The target was the putative RNase AF_2433 of Archaeoglobus fulgidus: MRRERYLEKIEYIVEALSEIPERVKTPIEVSGVFYNLLTSIESAMDISAMLVKDLGGRVEDDYSNVEMLKELGIIDEELAEGLKKCNGLRNWLVHRYNRVDKELVLSSVEEVKALLLKFIQRVEDVLEKIEP

The starting binder was an antibody Fv: VH: EVQLVQSGAEVKKPGESLKISCKGSGYTSFIEIMAWVRQMPGKGLEWMGMIDVNINQGRYSPSFQGQVTISADKSITTAYLQWSSLKASDTAMYYCARLDFSLSGVYAYWGQGTLVTVSS VL: DIVMTQTPLSSPVTLGQPASISCRSSQSLLDSNGNNWLSWLQQRPGQPPRLLIYKASNRFSGVPDRFSGSGAGTDFTLKISRVEAEDVGVYYCMQNYDESPTFGGGTKVEIK

Predicted complex (target, then binder):
């Protein structure tokens, strides 16, 4: 069932974000934060693509999918801009991972968490309206 | 609206120190990456390095490592470029630029430039 | 470092006619997600650089549609379909593929 697929992705994001420690002291912990942030963003982009498809839109790249959700009235402009910034960060860091300043990843944690949790809440609200 | 406002032109003598600034406004990113770019008279553009303003941690082009210091003050969203001892060859226009992560991390916003002239 | 090579060095153009600028990188700028990490900048006389095109073909906000970018991998082109007086200046390609961005040498567009 399609709803179960959405809930699986949402649960993954919630769990991944919850595993990020408040304090990071070792190189292994930094790598864990990196992994959990990037995979959380990837899951959010997957949800965006799924929603675009399920609402009759054309699935394209992750930026276009987020923009389509705004155009469809699913998310507001503030959340759309935030999600595009999260996707931009993911693409920038993944491309440069071997030479990335891991402190940049750490500095982004609180803001990425807030944006993804807001998105999740919005997705859950939309799913309840679609599933009468 | 994103704006980068740089400090004014400087005329210096060799051996003097200098610190120029770039202040960001119109917050559009939760991460503030600012870079410095040099343009020598009649020449092209050279990326010198960048800084994460929020944690005051920078990264340098190999060509500029050890030649300048890049620093930041997050309380005023400002990046700095600093020389401990200027040379005549430091005469150039210096631009700051800011990443826009909503565009996949490209340098979308540029300051007006600071002309630094170093002469005897 | 990735070397960026621009041609021509100078492009004198009659008003209203097209201009085309080539940029070649010493290695591919294409990532595994299909993004080409190539930007085009415009520097008008006495002004700072201004972003025109990002990721090879996307126009930045406020850039007129007479500017277009194309290409992939190592070969990229900026086109101006109808050159206007305000288009005079130097155009740079820039790679942001690795952590040390580099620029092409620039192409001067001028009205003849």

The site was largely helical, with target L89, W92 and L104 forming a hydrophobic surface among charged residues such as K85, R96, R99 and E111. Below, antibody residues are marked VH or VL, unmarked residues belong to the target, and numbering is sequential along each chain. All structures were computed, and the effects on binding are estimates that no experiment has tested.

The first design, VH S104->D, ranked far better than the start and became the current lead. Serine had only grazed G88, N91 and W92, whereas aspartate rested against Y63 and N91 and hydrogen-bonded to both. Anchoring CDR-H3 to these polar groups apparently outweighed the loss of a salt bridge between VL E99 and R99.

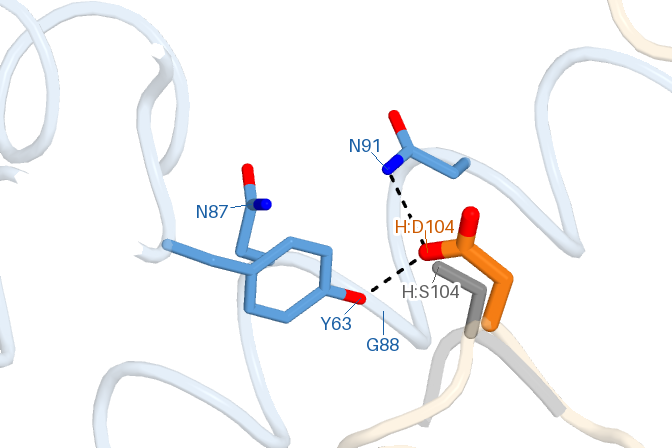
VH S104->D, with the old side chain gray, the new one orange, and target Y63, G88 and N91 blue. In every panel, a dashed line is a polar contact in that particular model; some don't hold up in repeat predictions, and the text doesn't count them.

Combining VH F30->N, VH S102->I and VL W37->V ranked far worse than the lead. Phenylalanine had packed against K85, C86, L89 and E111; asparagine offered only a backbone hydrogen bond to E111. Isoleucine gained contacts, but valine lost tryptophan's contact with H95. Lost aromatic packing was a plausible cause, although no replacement was isolated.

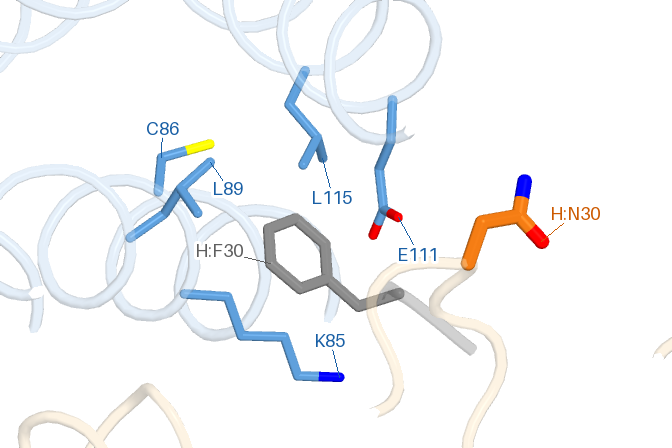
VH F30->N beside target K85, C86, L89 and E111.

VL W37->Q with VL Y97->L left the ranking essentially unchanged. Both rings had leaned on H95. Glutamine instead hydrogen-bonded to R96, and leucine lay against R96 and target Y97, suggesting an even exchange.

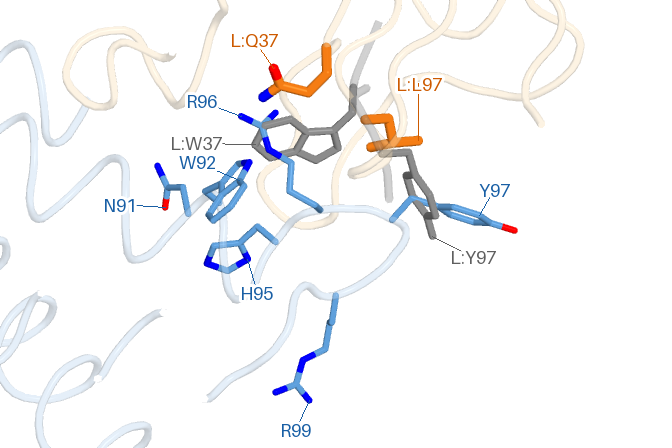
VL W37->Q and VL Y97->L near target H95, R96 and Y97.

The pair VH I31->V and VL N33->L ranked about level with the lead. Valine kept contact with S108 and traded L89 for L104, one hydrophobic partner for another. VL position 33 gave up only a faint contact with V94.

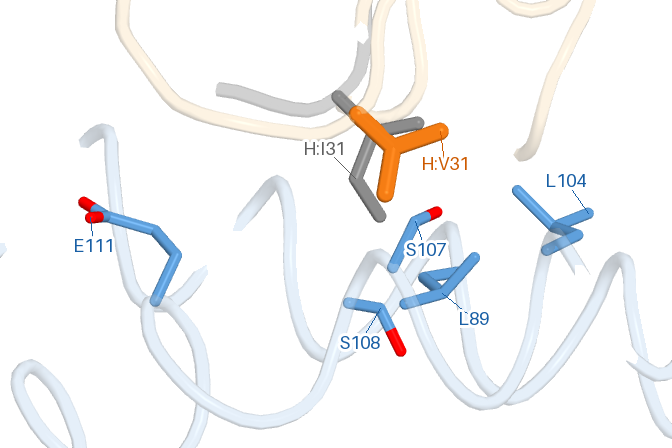
VH I31->V among target L89, L104 and S108.

VH S29->N made no appreciable difference in silico. The longer side chain settled against E111, which serine had scarcely reached, but VH F30 lost its own contact there, perhaps cancelling the gain.

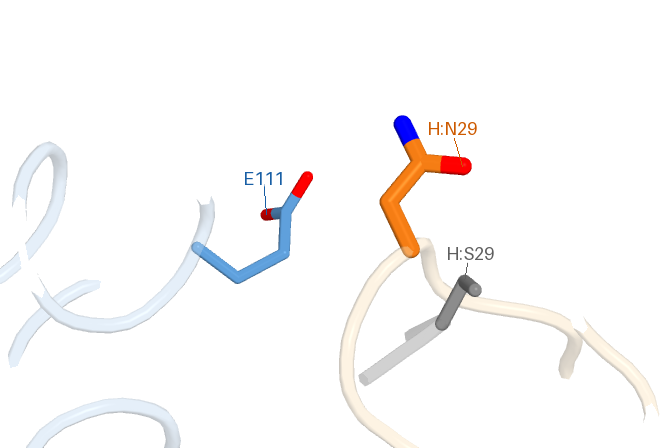
VH S29->N next to target E111.

A design carrying VH S102->A, VL W37->Q, VL Y97->L and VL S100->P roughly matched the lead. Alanine touched K85 as well as K84, while glutamine and the leucine backbone bonded to R96 and target Y97, respectively, in place of contacts with H95. Proline stayed off the target. Some VH D104 contacts disappeared, possibly offsetting the additions.

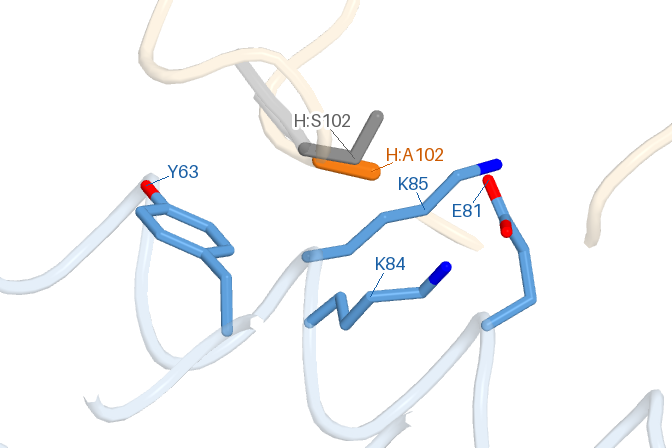
VH S102->A near target Y63, E81, K84 and K85.

Together, VH S102->A, VL N33->G, VL W37->Q and VL N96->G also ranked about the same. Alanine and glutamine behaved much as before, and VL G33 only brushed H95. VL G96 retained the backbone hydrogen bond to R96, which evidently needed no asparagine side chain.

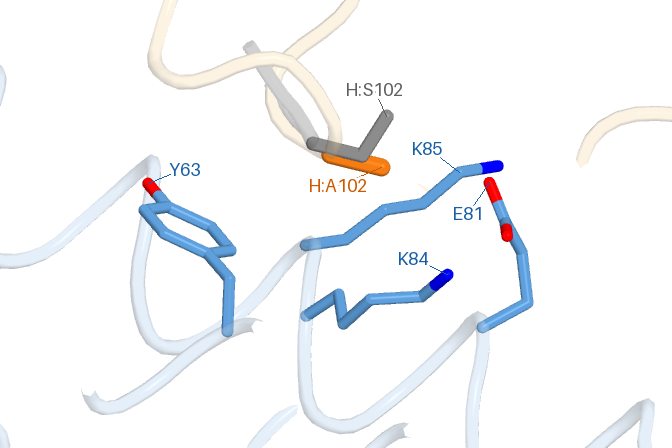
VH S102->A with target K84 and K85.

VH Q57->H, VL D31->Y and VL E99->Q jointly underperformed the lead in silico. Each position had been marginal to the interface. Now histidine hydrogen-bonded to D101, tyrosine to the V94 backbone and glutamine to the R99 backbone. These added contacts did not explain the decline.

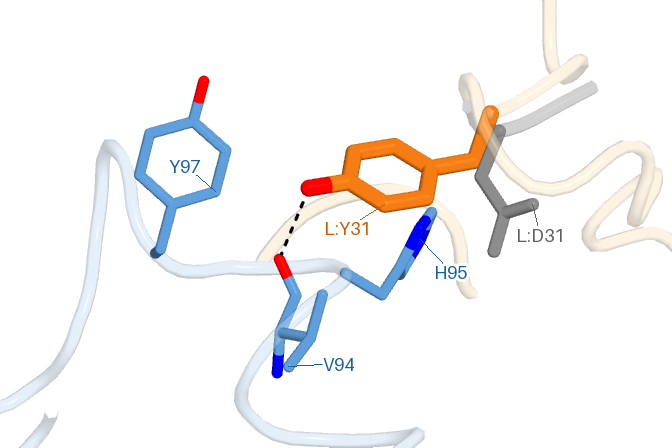
VL D31->Y beside target V94, H95 and Y97.

With VH T28->E and VL W37->Q, the design ranked worse. Glutamate preserved a backbone hydrogen bond to K85 but brought negative charge close to E78, and glutamine lost the H95 contact without finding another. Since earlier designs had tolerated this glutamine, charge repulsion was the likelier cause.

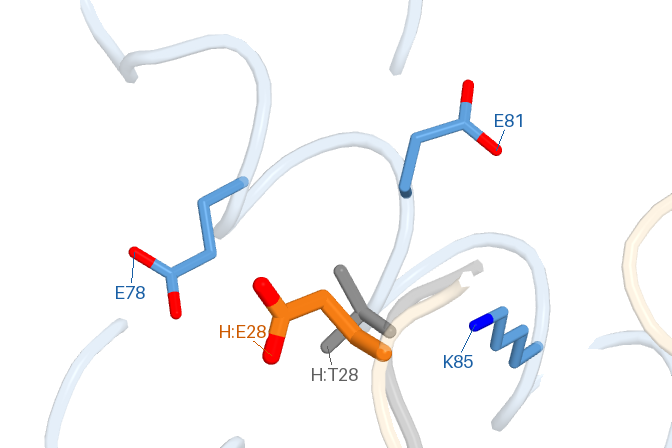
VH T28->E near target E78, E81 and K85.

The CDR-L3 replacements VL N96->L, VL Y97->L and VL D98->E ranked slightly worse as a group. The backbone bond to R96 survived, and glutamate formed a salt bridge with R99. That may not have repaid the loss of tyrosine's packing and backbone bond at H95, although other designs had absorbed this loss.

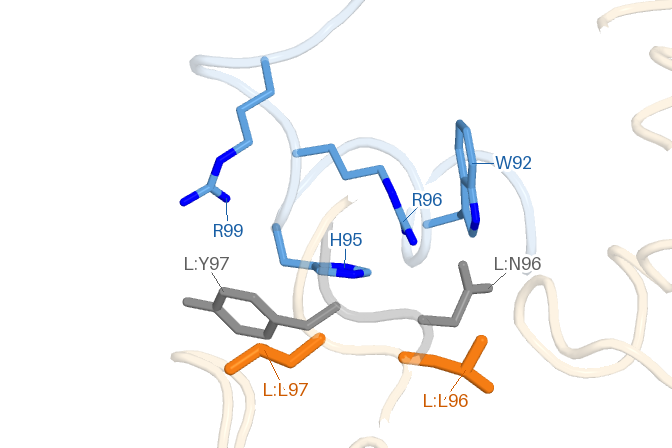
VL N96->L and VL Y97->L near target W92, H95 and R96.

A design with VH F30->R, VH I31->Y, VH Q57->K and VH S102->E underperformed by a wide margin in silico. Tyrosine kept isoleucine's packing, and salt bridges formed from arginine to E110 and from lysine to D101 and E103. However, the phenylalanine contacts vanished and glutamate approached the like-charged E81. New ion pairs seemed a poor substitute for hydrophobic packing.

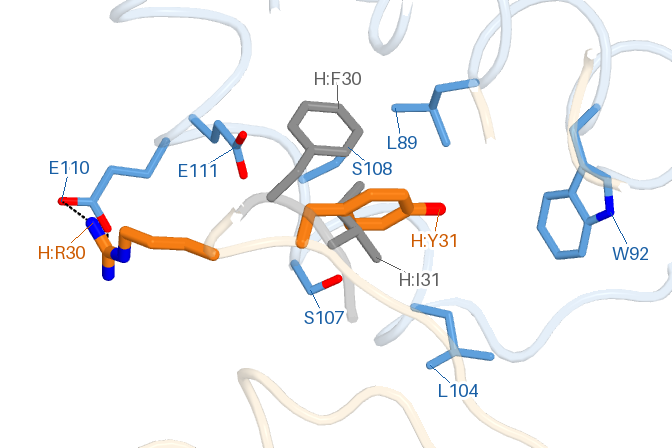
VH F30->R and VH I31->Y among target L89, S108, E110 and E111.

The combination of VH D52->I, VL N33->G and VL N96->L ranked slightly better, and all were carried into the current lead. Isoleucine exchanged aspartate's hydrogen bond to S107 for packing against L104, while the VL contacts changed little. A nonpolar partner for L104 may have helped, but its share could not be separated.

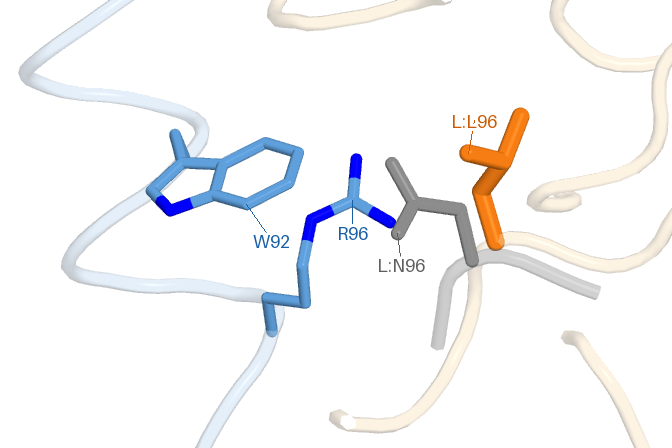
VL N96->L beside target W92 and R96.

On its own, VL Y97->L ranked level with this new lead. Tyrosine by now only skimmed R96, and leucine was similarly peripheral, so little appeared to be at stake.

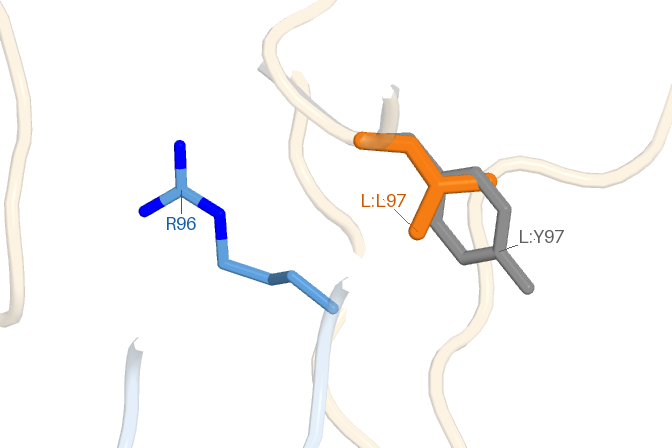
VL Y97->L next to target R96.

VH F30->A underperformed in silico. The ring had nestled among K85, C86, L89 and L115, whereas alanine made only a backbone hydrogen bond to E111. This isolated replacement supported what asparagine and arginine had suggested: the position favored a large hydrophobic side chain.

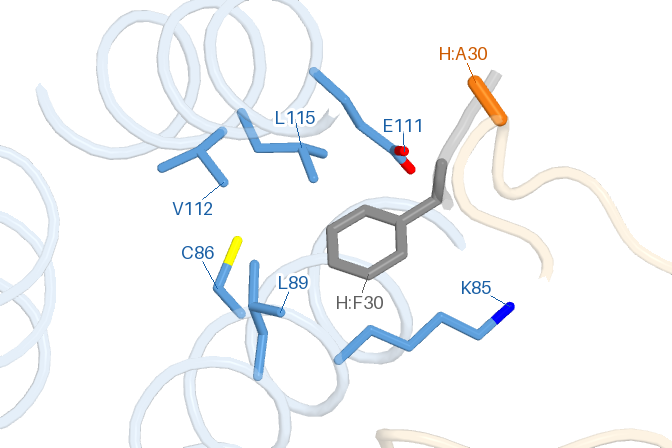
VH F30->A among target K85, C86, L89 and L115.

Introducing VH S29->N, VH I31->V and VL Y97->L scarcely moved the ranking. Valine kept L104 while releasing S107 and S108, and the other positions remained peripheral. The contacts with those serines appeared dispensable.

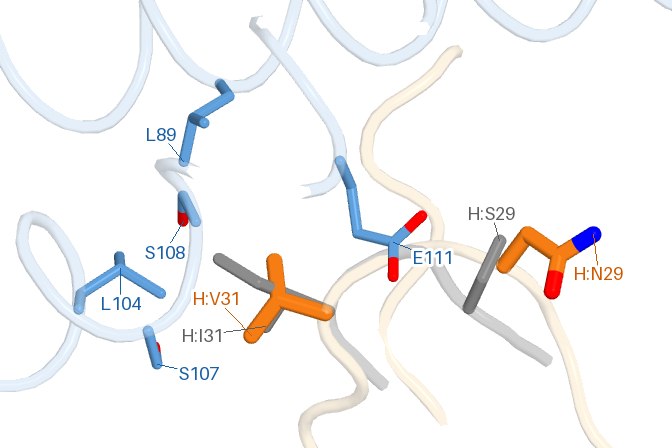
VH S29->N and VH I31->V near target L104, S107, S108 and E111.

VH S29->N, VH D100->E, VL Y97->L and VL D98->Q together slightly outperformed the lead in silico, and all were retained. Where VH D100 had lacked a steady partner, the longer glutamate formed a salt bridge with K85, though it also neared E81. The other replacements made little contact, so the bridge was a plausible but unproven contributor.

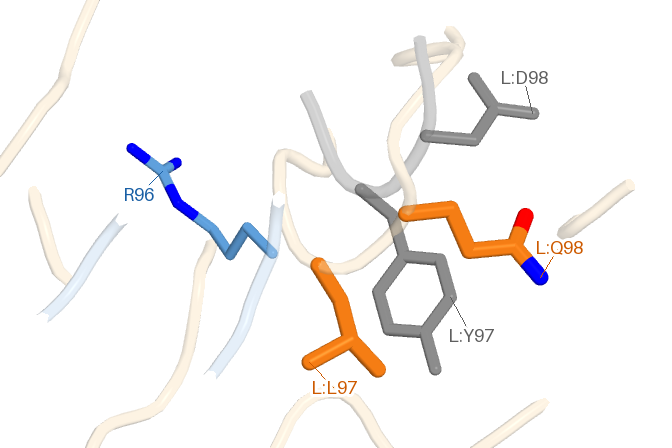
VL Y97->L and VL D98->Q with target R96.

Pairing VH I31->V with VL W37->Q ranked better, and this design became the current lead. Valine kept L104 and exchanged S107 for L89, a more hydrophobic partner, while glutamine gave up most of tryptophan's contact with R96. Both replacements had appeared earlier without benefit, so the gain probably depended on their pairing or on the altered background.

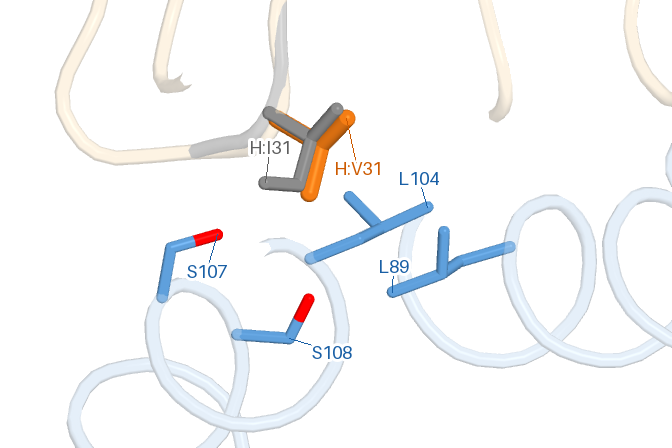
VH I31->V beside target L89, L104 and S107.

A design combining VH I52->L, VH S102->A, VL Q98->E and VL E99->I ranked worse. Leucine traded target Y97 for E103, alanine lost serine's hydrogen bond to E81, and the new glutamate found no partner. The salt bridges from VL E99 to R99 and VH E100 to K85 also disappeared. These polar losses may together have accounted for the result.

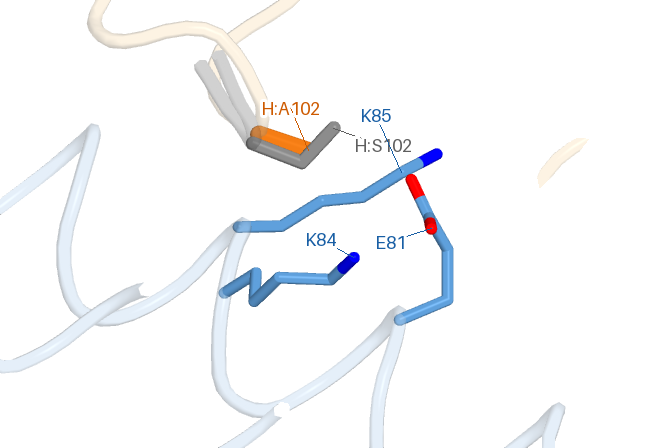
VH S102->A beside target E81, K84 and K85.

The charge reversal VH R59->E underperformed the lead in silico. Arginine had lain against target Y97 and R99 despite the latter's like charge. Glutamate instead paired with R96, while VH D104 and VH G105 lost their backbone bonds to that residue and VH E100 lost its bridge to K85. Relieving the repulsion apparently cost more than it returned.

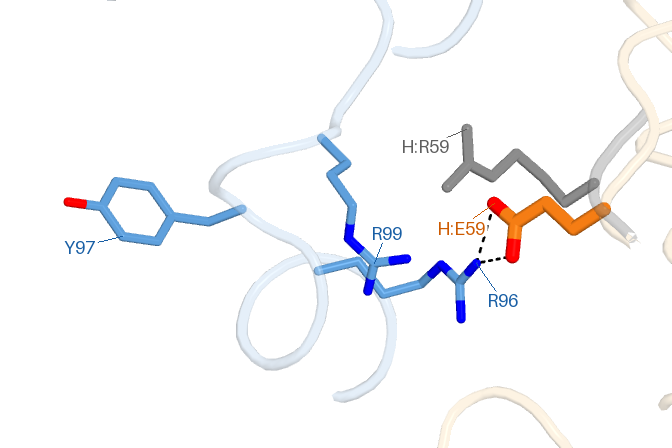
VH R59->E near target R96, Y97 and R99.

The best design overall was the lead established by VH I31->V and VL W37->Q: VH: EVQLVQSGAEVKKPGESLKISCKGSGYTNFVEIMAWVRQMPGKGLEWMGMIIVNINQGRYSPSFQGQVTISADKSITTAYLQWSSLKASDTAMYYCARLEFSLDGVYAYWGQGTLVTVSS VL: DIVMTQTPLSSPVTLGQPASISCRSSQSLLDSGGNNQLSWLQQRPGQPPRLLIYKASNRFSGVPDRFSGSGAGTDFTLKISRVEAEDVGVYYCMQLLQESPTFGGGTKVEIK

It also carried VH S29->N, VH D52->I, VH D100->E, VH S104->D, VL N33->G, VL N96->L, VL Y97->L and VL D98->Q. It ranked far better than the start, and its interface was predicted with confidence.

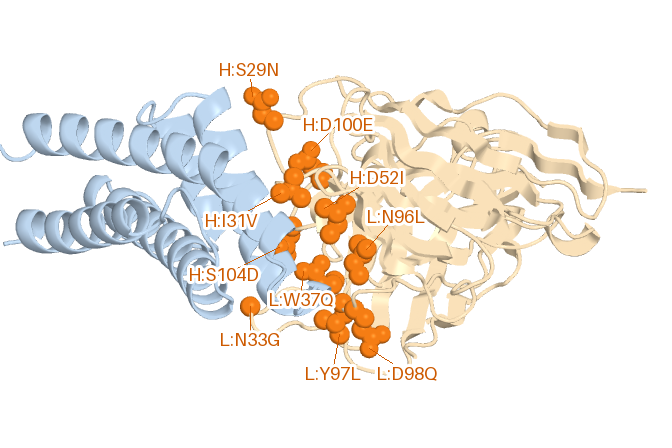
The whole final complex, with the target pale blue, the binder pale orange, and side chains that differ from the start as orange spheres.

Against this target, the predictions favored an interface carried mainly by VH. Its clearest elements were a large hydrophobic residue at VH 30, against K85, C86 and L89, and aspartate at VH 104, hydrogen-bonding to Y63 and N91. In the best model, nonpolar side chains at VH 31, 33, 50, 52, 55 and 101 covered target L89, W92, Y97 and L104. Around them, VH E100 and VL E99 paired with K85 and R99, VH S102 bonded to E81, and backbone groups held R96, while VL 33 and VL 97 tolerated replacement.

The predictions disfavored small or polar residues at VH 30, charge reversal at VH 59 and, less certainly, acidic residues at VH 28 or VH 102, near E78 and E81. Extra hydrogen bonds or salt bridges were no assurance of a better rank, particularly when they displaced existing packing.